Computed mutations in a minibinder against a death-on-curing family toxin

The target is a death-on-curing family toxin from an Acidobacteriota bacterium, the toxic half of a type II toxin-antitoxin pair, in which a partner protein normally holds the toxin in check. The binder is a minibinder of 86 residues, built mostly of helices. All structures and effects reported here are computed by a prediction model, not measured, and may not carry over to real binding.

Target sequence: MAEFSYVTVAEAMEMHRLLIDEFGGMHGLRDRGLLEAAIYRPQNGYYDDLIHEAAALMESMAKNHAFLDGNKRISFAVTDTFLRLNGQYLEVEPLTAHQFITNAIGKREFRVRQIREWLSGIAQPVRE
Starting binder sequence: MDLGRLEVFFLLFLLKEAPKIGLSFFDFIFGGDLSEEKRKKVYEVFKEYVKKNGYDEEKFKAFVKLMSRKSKKTSKEIEEEVKEVL

A model of the two together, with the target as the first chain:
């Protein structure tokens, strides 16, 4: 069995709180069930590999709108953390990541397949 | 205790401490490596954590692994850097 390490609901909530503390916006969870759905989605057995699971996580974290503010930024942060837990990281500047997310959503191209392709292009193995 | 949970614990701890030592959320989340100077600041934060909470081998290993992910250095090299500060 392939056993990845996953970011938990509690960890995502704390990470979001710290993100809002630093960058501003409204704290708070609009819907806990939407957050749970996003966090557990990569674990449902549907996805082929780590990057595929990461893409599913990122899509749902950004689009489920579980938080009042910061949904795009937390989607990247949680996805980067998930990848780092599993031996990969995202080599990308924050502004570039924000532009990808914003543009892809605006074009209705922020979907698992397109996110997977993007992540594959910027994911790098961490040094052991 | 799961090493991955300890790594995220320390990540969140460091995200909370970052403003106090002149670092930000994005020093830890995005792919850029931390300079030697920034890593040493982070090691001092871990040293203070150990003073308050006591030394634990599993927590030490988790912290080393977290920090090696922010450097081109190996886990062994990072381990040596942290030990110098402790």
């Amino acid at each position: 069995m392939a056993e990845f390490s996953y970011v938990t609901v509690a960890e995502a909530m704390e990470m979001h709180r710290l993100l809002i503390d630093e960058f501003g916006g409204m704290h708070g969870l609009r819907d806990r069930g939407l957050l749970e759905a996003a966090i557990y989605r990569p674990q449902n057995g549907y996805y082929d590999d780590l990057i595929h699971e990461a893409a599913a996580l990122m899509e749902s974290m950004a689009k489920n709108h579980a938080f009042l503010d910061g949904n795009k930024r937390i989607s990247f942060a949680v996805t980067d953390t998930f990848l780092r837990l599993n031996g990969q990281y995202l080599e990308v500047e924050p502004l570039t990541a924000h532009q990808f997310i914003t543009n892809a959503i605006g074009k209705r191209e922020f979907r698992v397949r397109q996110i997977r392709e993007w992540l594959s292009g910027i994911a790098q193995p961490v040094r052991e | 205790m799961d090493l991955g949970r300890l790594e995220v614990f320390f990540l969140l701890f460091l995200l909370k401490e970052a403003p106090k030592i002149g670092l930000s959320f994005f020093d830890f989340i995005f792919g850029g490596d931390l300079s030697e100077e920034k890593r040493k600041k982070v090691y001092e934060v871990f040293k203070e954590y150990v003073k308050k909470n006591g030394y634990d081998e599993e927590k030490f290993k988790a912290f080393v692994k977290l920090m090696s992910r922010k450097s081109k250095k190996t886990s062994k090299e990072i381990e040596e850097e942290v030990k110098e500060v402790l």

The site on the target combines helices, a short strand and loops. Glu11, Glu14, Met15 and Leu18 lie along one helix, with Leu19, Glu22 and Phe23 close by. Phe76, Ala77, Asp80, Thr81 and Arg84 form a second helical face, bordered by the strand residues Tyr89 and Leu90. Loops contribute Ser5 to Thr8, Glu91, Val92 and the stretch from Val126 to Glu128. The surface is therefore part greasy and part charged, with several acidic residues and a prominent arginine, Arg84. Each mutant below is compared with the baseline, the best design up to that point.

The first mutant carries Arg5 to Asn, in the binder's first helix. It scores far below the baseline, which stays as it was. In the baseline, the Arg5 side chain hydrogen-bonds to the backbone of target Tyr6 and forms a salt bridge with target Glu11. The model finds no reliable placement for Asn5. Asparagine is uncharged and cannot replace that salt bridge, which probably contributes to the loss.

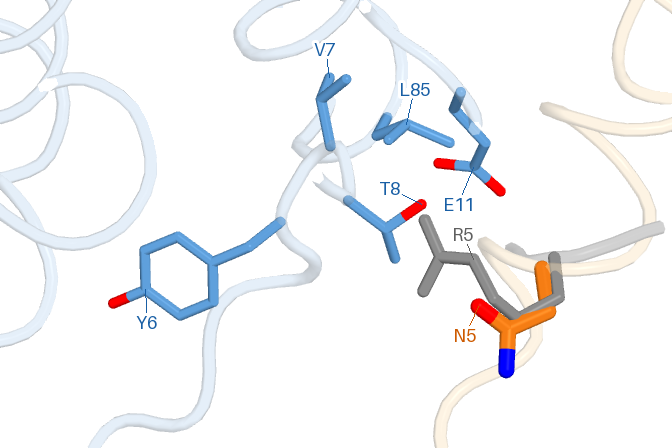
Close-up of Arg5 to Asn laid onto the earlier design's pose, with the old side chain in gray, the new one in orange and target residues Tyr6, Val7, Thr8, Glu11 and Leu85 in blue. Only one of the repeated predictions is pictured each time, with dashes for its possible hydrogen bonds; only those that persist from model to model count as bonds in the text.

The next mutant pairs Lys16 to Glu, in the first helix, with Thr74 to Ser, in a loop. The modelled interaction gets much weaker, and the baseline is kept. Lys16 rests against target Leu18; Glu16 still does, and it gains a salt bridge with target Arg17, but it also sits near target Glu14. That repulsion between like charges may outweigh the new pairing. Thr74 has only a marginal contact with target Glu128, and Ser74 has none that lasts. The two mutations are not separated.

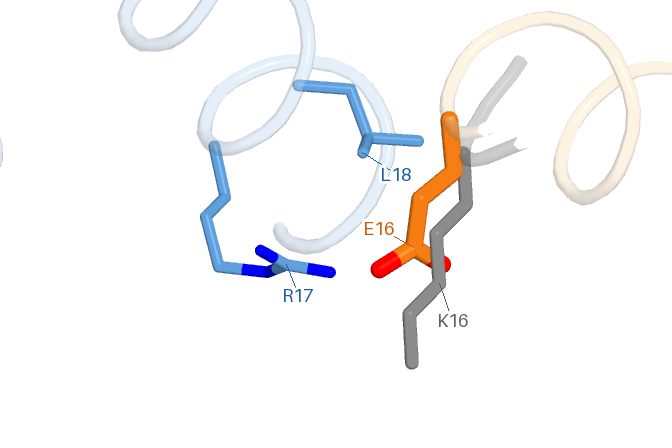
Close-up of Lys16 to Glu, with target residues Arg17 and Leu18.

Leu12 to Thr changes the middle of the first helix. This mutant comes out far behind in the prediction, so the baseline does not move. Leu12 lies against target Glu11, Glu14 and Met15, whereas Thr12 is not placed with any confidence. Threonine is smaller and more polar than leucine, and probably fills this greasy spot less well.

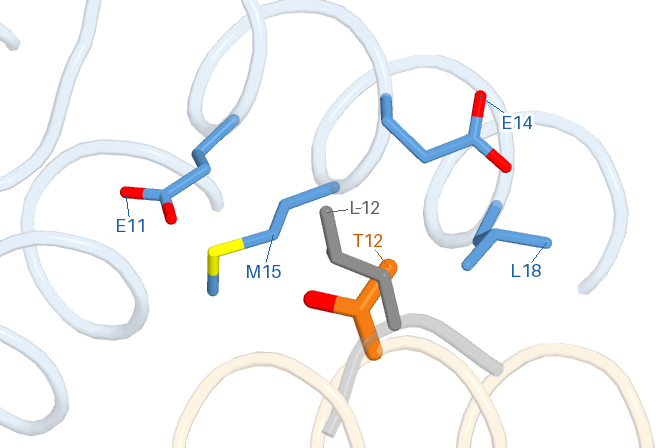
Close-up of Leu12 to Thr, with target residues Glu11, Glu14, Met15 and Leu18.

Another mutant joins Glu7 to Asp, in the first helix, with Gly31 to Tyr, in the loop after the second helix. It is predicted to destabilize the complex strongly, and the baseline stands. Glu7 has no steady contact to lose, while Gly31 shares a backbone-to-backbone hydrogen bond with target Leu90. Neither new residue is placed reliably. Tyrosine is far bulkier than glycine and may crowd this close approach, though the pair cannot be untangled.

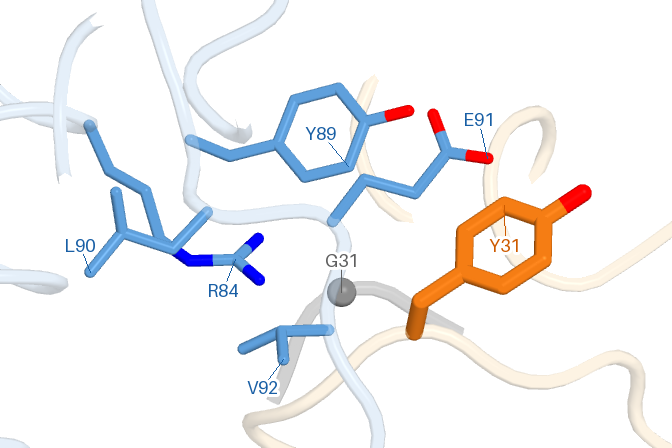
Close-up of Gly31 to Tyr, with target residues Arg84, Tyr89, Leu90, Glu91 and Val92.

Position 12 is tested again, with Leu12 to Lys. The change is computed to be highly unfavorable, and the baseline remains. The contacts of Leu12 with target Glu11, Glu14 and Met15 give way to a lysine the model cannot place with confidence. Acidic neighbors might be expected to welcome a positive charge, yet the prediction suggests that the greasy contact matters more here.

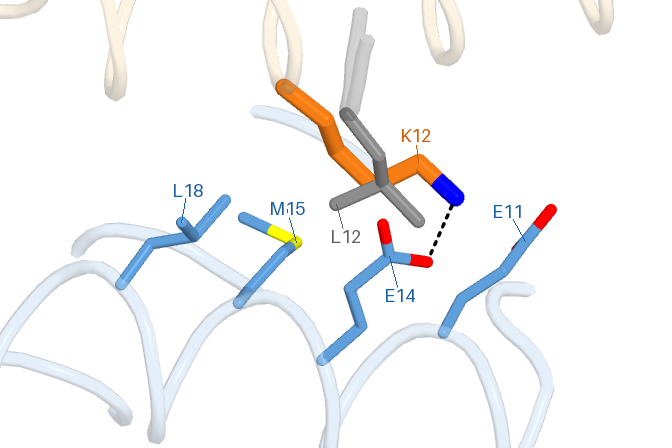
Close-up of Leu12 to Lys, with target residues Glu11, Glu14, Met15 and Leu18.

The next mutant combines Glu7 to Asp with Ile29 to Thr, the latter in the second helix. It scores far below the baseline, which is retained. Ile29 lies against target Phe76, Ala77 and Asp80; Thr29 keeps only Ala77, a likely cost of its smaller, more polar side chain. Asp7 comes marginally near target Arg84. Elsewhere, Gly31 gains a backbone hydrogen bond with target Val92, and Leu12 loses contact with Glu14. The share of each mutation is unknown.

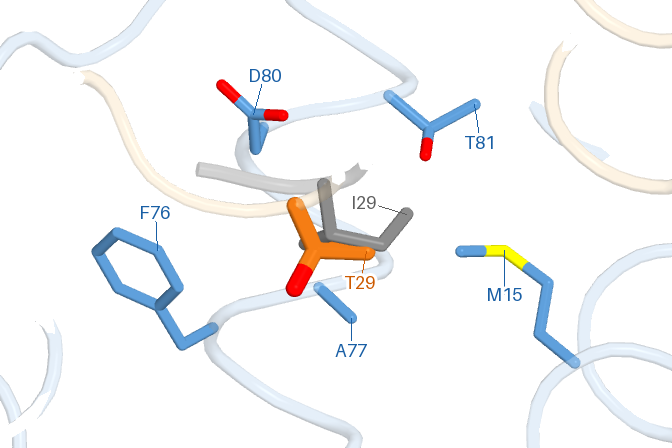
Close-up of Ile29 to Thr, with target residues Met15, Phe76, Ala77, Asp80 and Thr81.

Three mutations come together in the next mutant: Gly4 to Ala and Phe13 to Tyr, both in the first helix, and Glu84 to Lys, in the last. The modelled interaction gets stronger, and this mutant becomes the new baseline. Ala4 has slight contact with target Ser5 and Leu85, where Gly4 met only Leu85. Positions 13 and 84 have no steady contact before or after. Phe25 gains target Leu18, and Phe30 loses target Glu93. These small shifts do not explain the gain, nor show which mutation brings it.

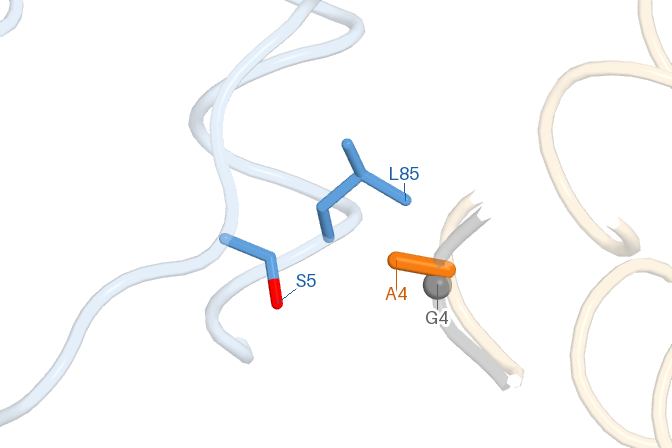
Close-up of Gly4 to Ala, with target residues Ser5 and Leu85.

Leu11 to Tyr alters the first helix. The mutant falls far behind in the prediction and is not carried forward. Leu11 sits against target Thr81; Tyr11 keeps that contact and adds Met15. Phe25 also gains target Glu22, and the backbone of Ser71 gains a hydrogen bond to target Arg127. The contacts therefore do not account for the loss, though tyrosine's extra bulk may fit poorly.

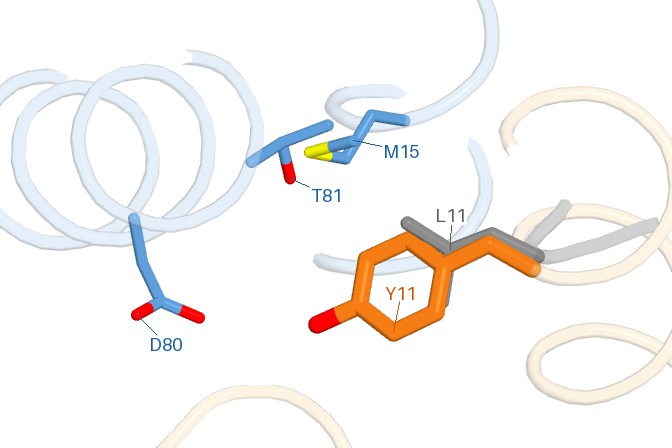
Close-up of Leu11 to Tyr, with target residues Met15, Asp80 and Thr81.

The next mutant holds Leu11 to Arg and Leu12 to Val, in the first helix, and Lys73 to Gln, in a loop. It is computed to be strongly unfavorable, leaving the baseline in place. Arg11 gains a salt bridge with target Asp80 and still meets Thr81, but it lies near the like-charged Arg84. Val12 keeps Glu14 and loses Met15 and Leu18, as its shorter side chain might suggest. Gln73 gives up a faint contact with target Arg127, and Phe25 loses Met15 and Leu18. No single mutation can be blamed.

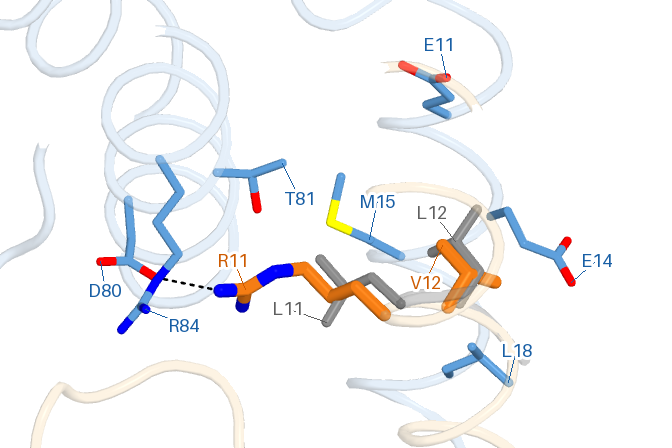
Close-up of Leu12 to Val and Leu11 to Arg, with target residues Glu11, Glu14, Met15, Leu18, Asp80, Thr81 and Arg84.

Leu12 to Tyr is tested alone. It is predicted to destabilize the complex greatly, and the baseline holds. Leu12 now touches target Glu14, Met15 and Leu18, but Tyr12 has no dependable position in the model. Tyrosine is larger than leucine and carries a polar hydroxyl, so it may suit this spot poorly.

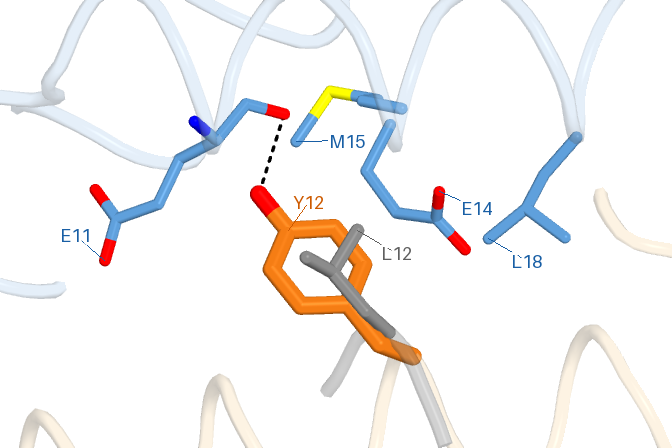
Close-up of Leu12 to Tyr, with target residues Glu11, Glu14, Met15 and Leu18.

A further mutant combines Leu11 to Asp, in the first helix, with Phe25 to Tyr, in the second. It scores far below the baseline, which is unchanged. Phe25 is surrounded by target Met15, Leu18, Leu19, Phe23 and Ala77, and its backbone hydrogen-bonds to Glu22. Neither Asp11 nor Tyr25 is placed confidently. Aspartate puts a charge where leucine met Thr81, a plausible penalty, but the effect of Tyr25 cannot be isolated.

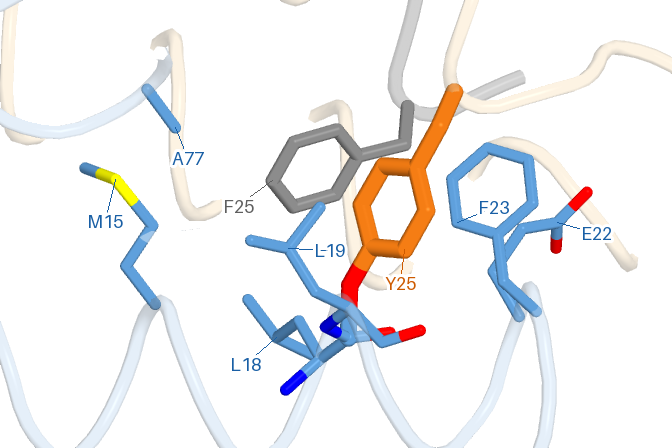
Close-up of Phe25 to Tyr, with target residues Met15, Leu18, Leu19, Glu22, Phe23 and Ala77.

Phe28 to Leu changes the second helix. The modelled interaction stays about the same, and the baseline is kept. Phe28 only grazes target Asp80 and Arg84, and Leu28 has no steady contact, while Phe30 regains target Glu93. With so little contact at stake, a neutral result is unsurprising.

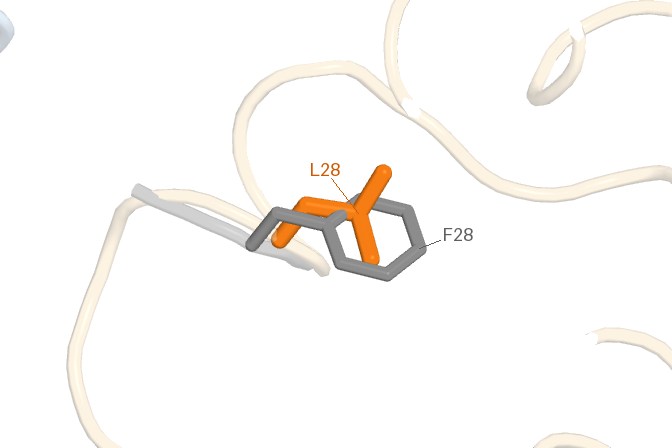
Close-up of Phe28 to Leu, with no target residue close enough to be drawn.

The next mutant joins Pro19 to Lys, at the end of the first helix, with Arg69 to Ser, in the fourth. It comes out ahead in the prediction and becomes the new baseline. Arg69 contacts target Arg84, Leu85 and Val126; Ser69 keeps only Arg84, with hydrogen bonds from both its backbone and its side chain. Removing a positive charge beside Arg84 may help. Lys19 loses a faint contact with target Glu22. Elsewhere, Leu15 gains Leu18, Lys65 hydrogen-bonds to the backbone of Leu85, and Lys70 meets Arg84. The two mutations remain unseparated.

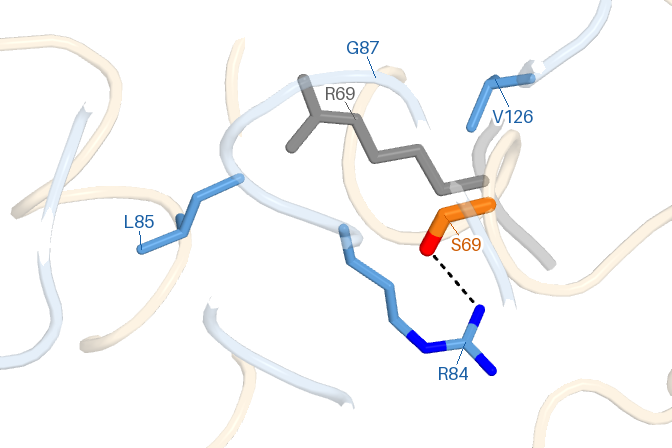
Close-up of Arg69 to Ser, with target residues Arg84, Leu85, Gly87 and Val126.

Glu7 to Phe changes the first helix on its own. It is predicted to stabilize the complex, and it becomes the new baseline. Glu7 lies against target Leu85, while Phe7 covers both Leu85 and Arg84. The larger, greasy ring probably suits Leu85 better than a charged side chain. Phe25 gains a contact with Glu22 but loses its backbone hydrogen bond there.

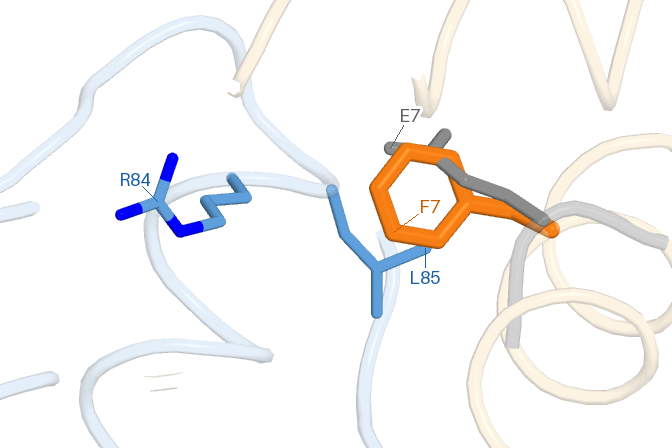
Close-up of Glu7 to Phe, with target residues Arg84 and Leu85.

The next mutant carries Ile29 to Leu, in the second helix, and Phe30 to Tyr, in the loop that follows. It scores level with the baseline, which stays. Leu29 keeps target Ala77 but loses Phe76 and Asp80. Tyr30 keeps Phe76, Pro94 and the backbone hydrogen bond to Arg84, losing only Ala97. Lys72 gains a salt bridge with target Glu91, while Phe25 loses Ala77 and Ser75 loses Glu128. Gains and losses may roughly cancel.

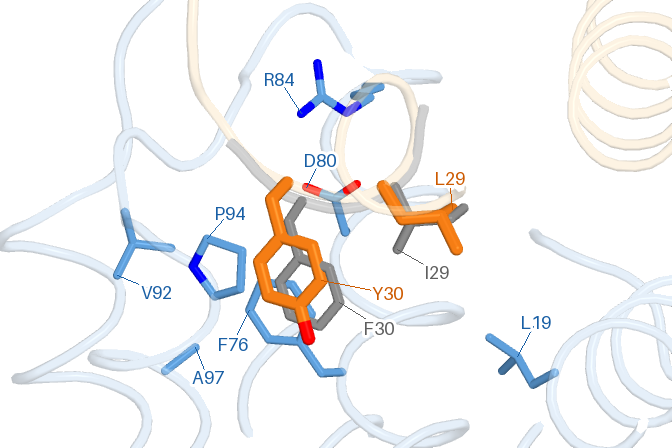
Close-up of Phe30 to Tyr and Ile29 to Leu, with target residues Leu19, Phe76, Asp80, Arg84, Val92, Pro94 and Ala97.

Ala4 to Arg, in the first helix, is combined with Ser69 to Gly, in the fourth. The modelled interaction becomes much weaker, and the baseline remains. Arg4 gains contact with target Ser5, but Arg5 next to it loses its hydrogen bond to the backbone of Tyr6 and its contact with Thr8. Gly69 loses the backbone hydrogen bond and contact with Arg84. Losing these anchors may explain the drop, despite new contacts made by Phe25 and Phe28, but the two mutations are not told apart.

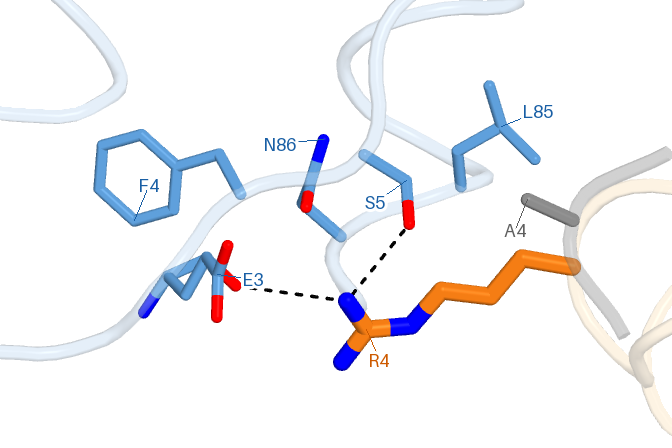
Close-up of Ala4 to Arg, with target residues Glu3, Phe4, Ser5, Leu85 and Asn86.

Another mutant carries Ala4 to Lys and Leu11 to Phe, in the first helix, and Ser75 to Pro, in the last. It comes out behind in the prediction, and the baseline is kept. Lys4 gains target Ser5, and Phe11 trades Thr81 for Met15. Pro75 still meets Glu128 but loses both hydrogen bonds that Ser75 makes to the backbone of Arg127, a likely part of the cost. Lys16 also loses its salt bridge with Glu14, and Lys65 its hydrogen bond to Leu85. The three mutations cannot be separated.

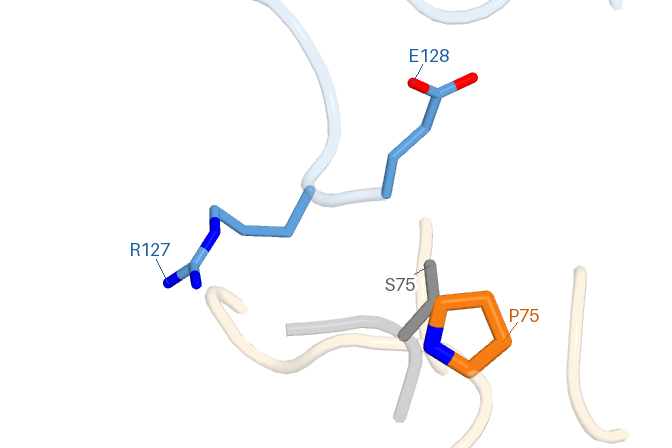
Close-up of Ser75 to Pro, with target residues Arg127 and Glu128.

The best design overall is the baseline set by Glu7 to Phe, which also carries Gly4 to Ala, Phe13 to Tyr, Pro19 to Lys, Arg69 to Ser and Glu84 to Lys. It is predicted to be far ahead of the starting binder.

Final binder sequence: MDLARLFVFFLLYLLKEAKKIGLSFFDFIFGGDLSEEKRKKVYEVFKEYVKKNGYDEEKFKAFVKLMSSKSKKTSKEIEEEVKKVL

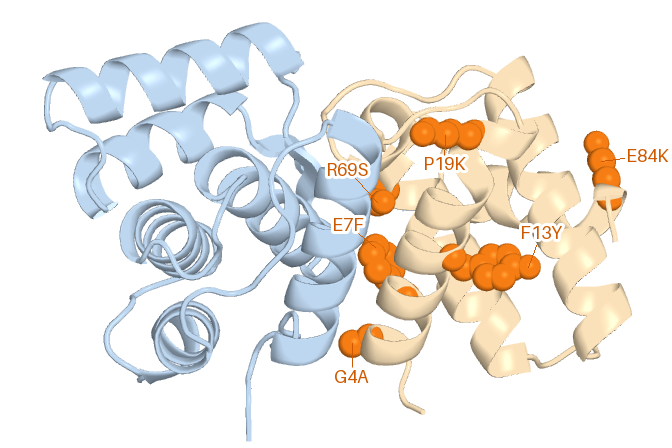
The whole final complex, with the target in pale blue, the binder in pale orange and the side chains that differ from the start as orange spheres.

For this target, the predictions favor a first helix that is greasy at its center and positively charged at chosen points. Position 12 most clearly wants leucine: threonine, lysine and tyrosine each fail there alone, and valine fails in company. Leucine is also favored at position 11, where tyrosine fails alone and arginine, aspartate and phenylalanine appear only in losing combinations. Arg5 is best kept for target Tyr6 and Glu11, and a positive charge at position 16 seems to suit Glu14. Phenylalanine at position 7 is favored over Glu7 beside Leu85 and Arg84.

In the second helix and the loop after it, large greasy side chains at 25, 29 and 30 cover Leu19, Phe23, Phe76, Ala77 and Pro94. Leucine at 29 with tyrosine at 30 appears tolerated, and position 28 has little influence. Other lessons are less certain because mutations came together: keep glycine at 31, a small residue at 4, serine rather than arginine or glycine at 69, and serine at 75 for Arg127. What the predictions advise against is polar or charged replacements at position 12, a negative charge near Glu14, and giving up the hydrogen bonds to Tyr6, Arg84 and Arg127.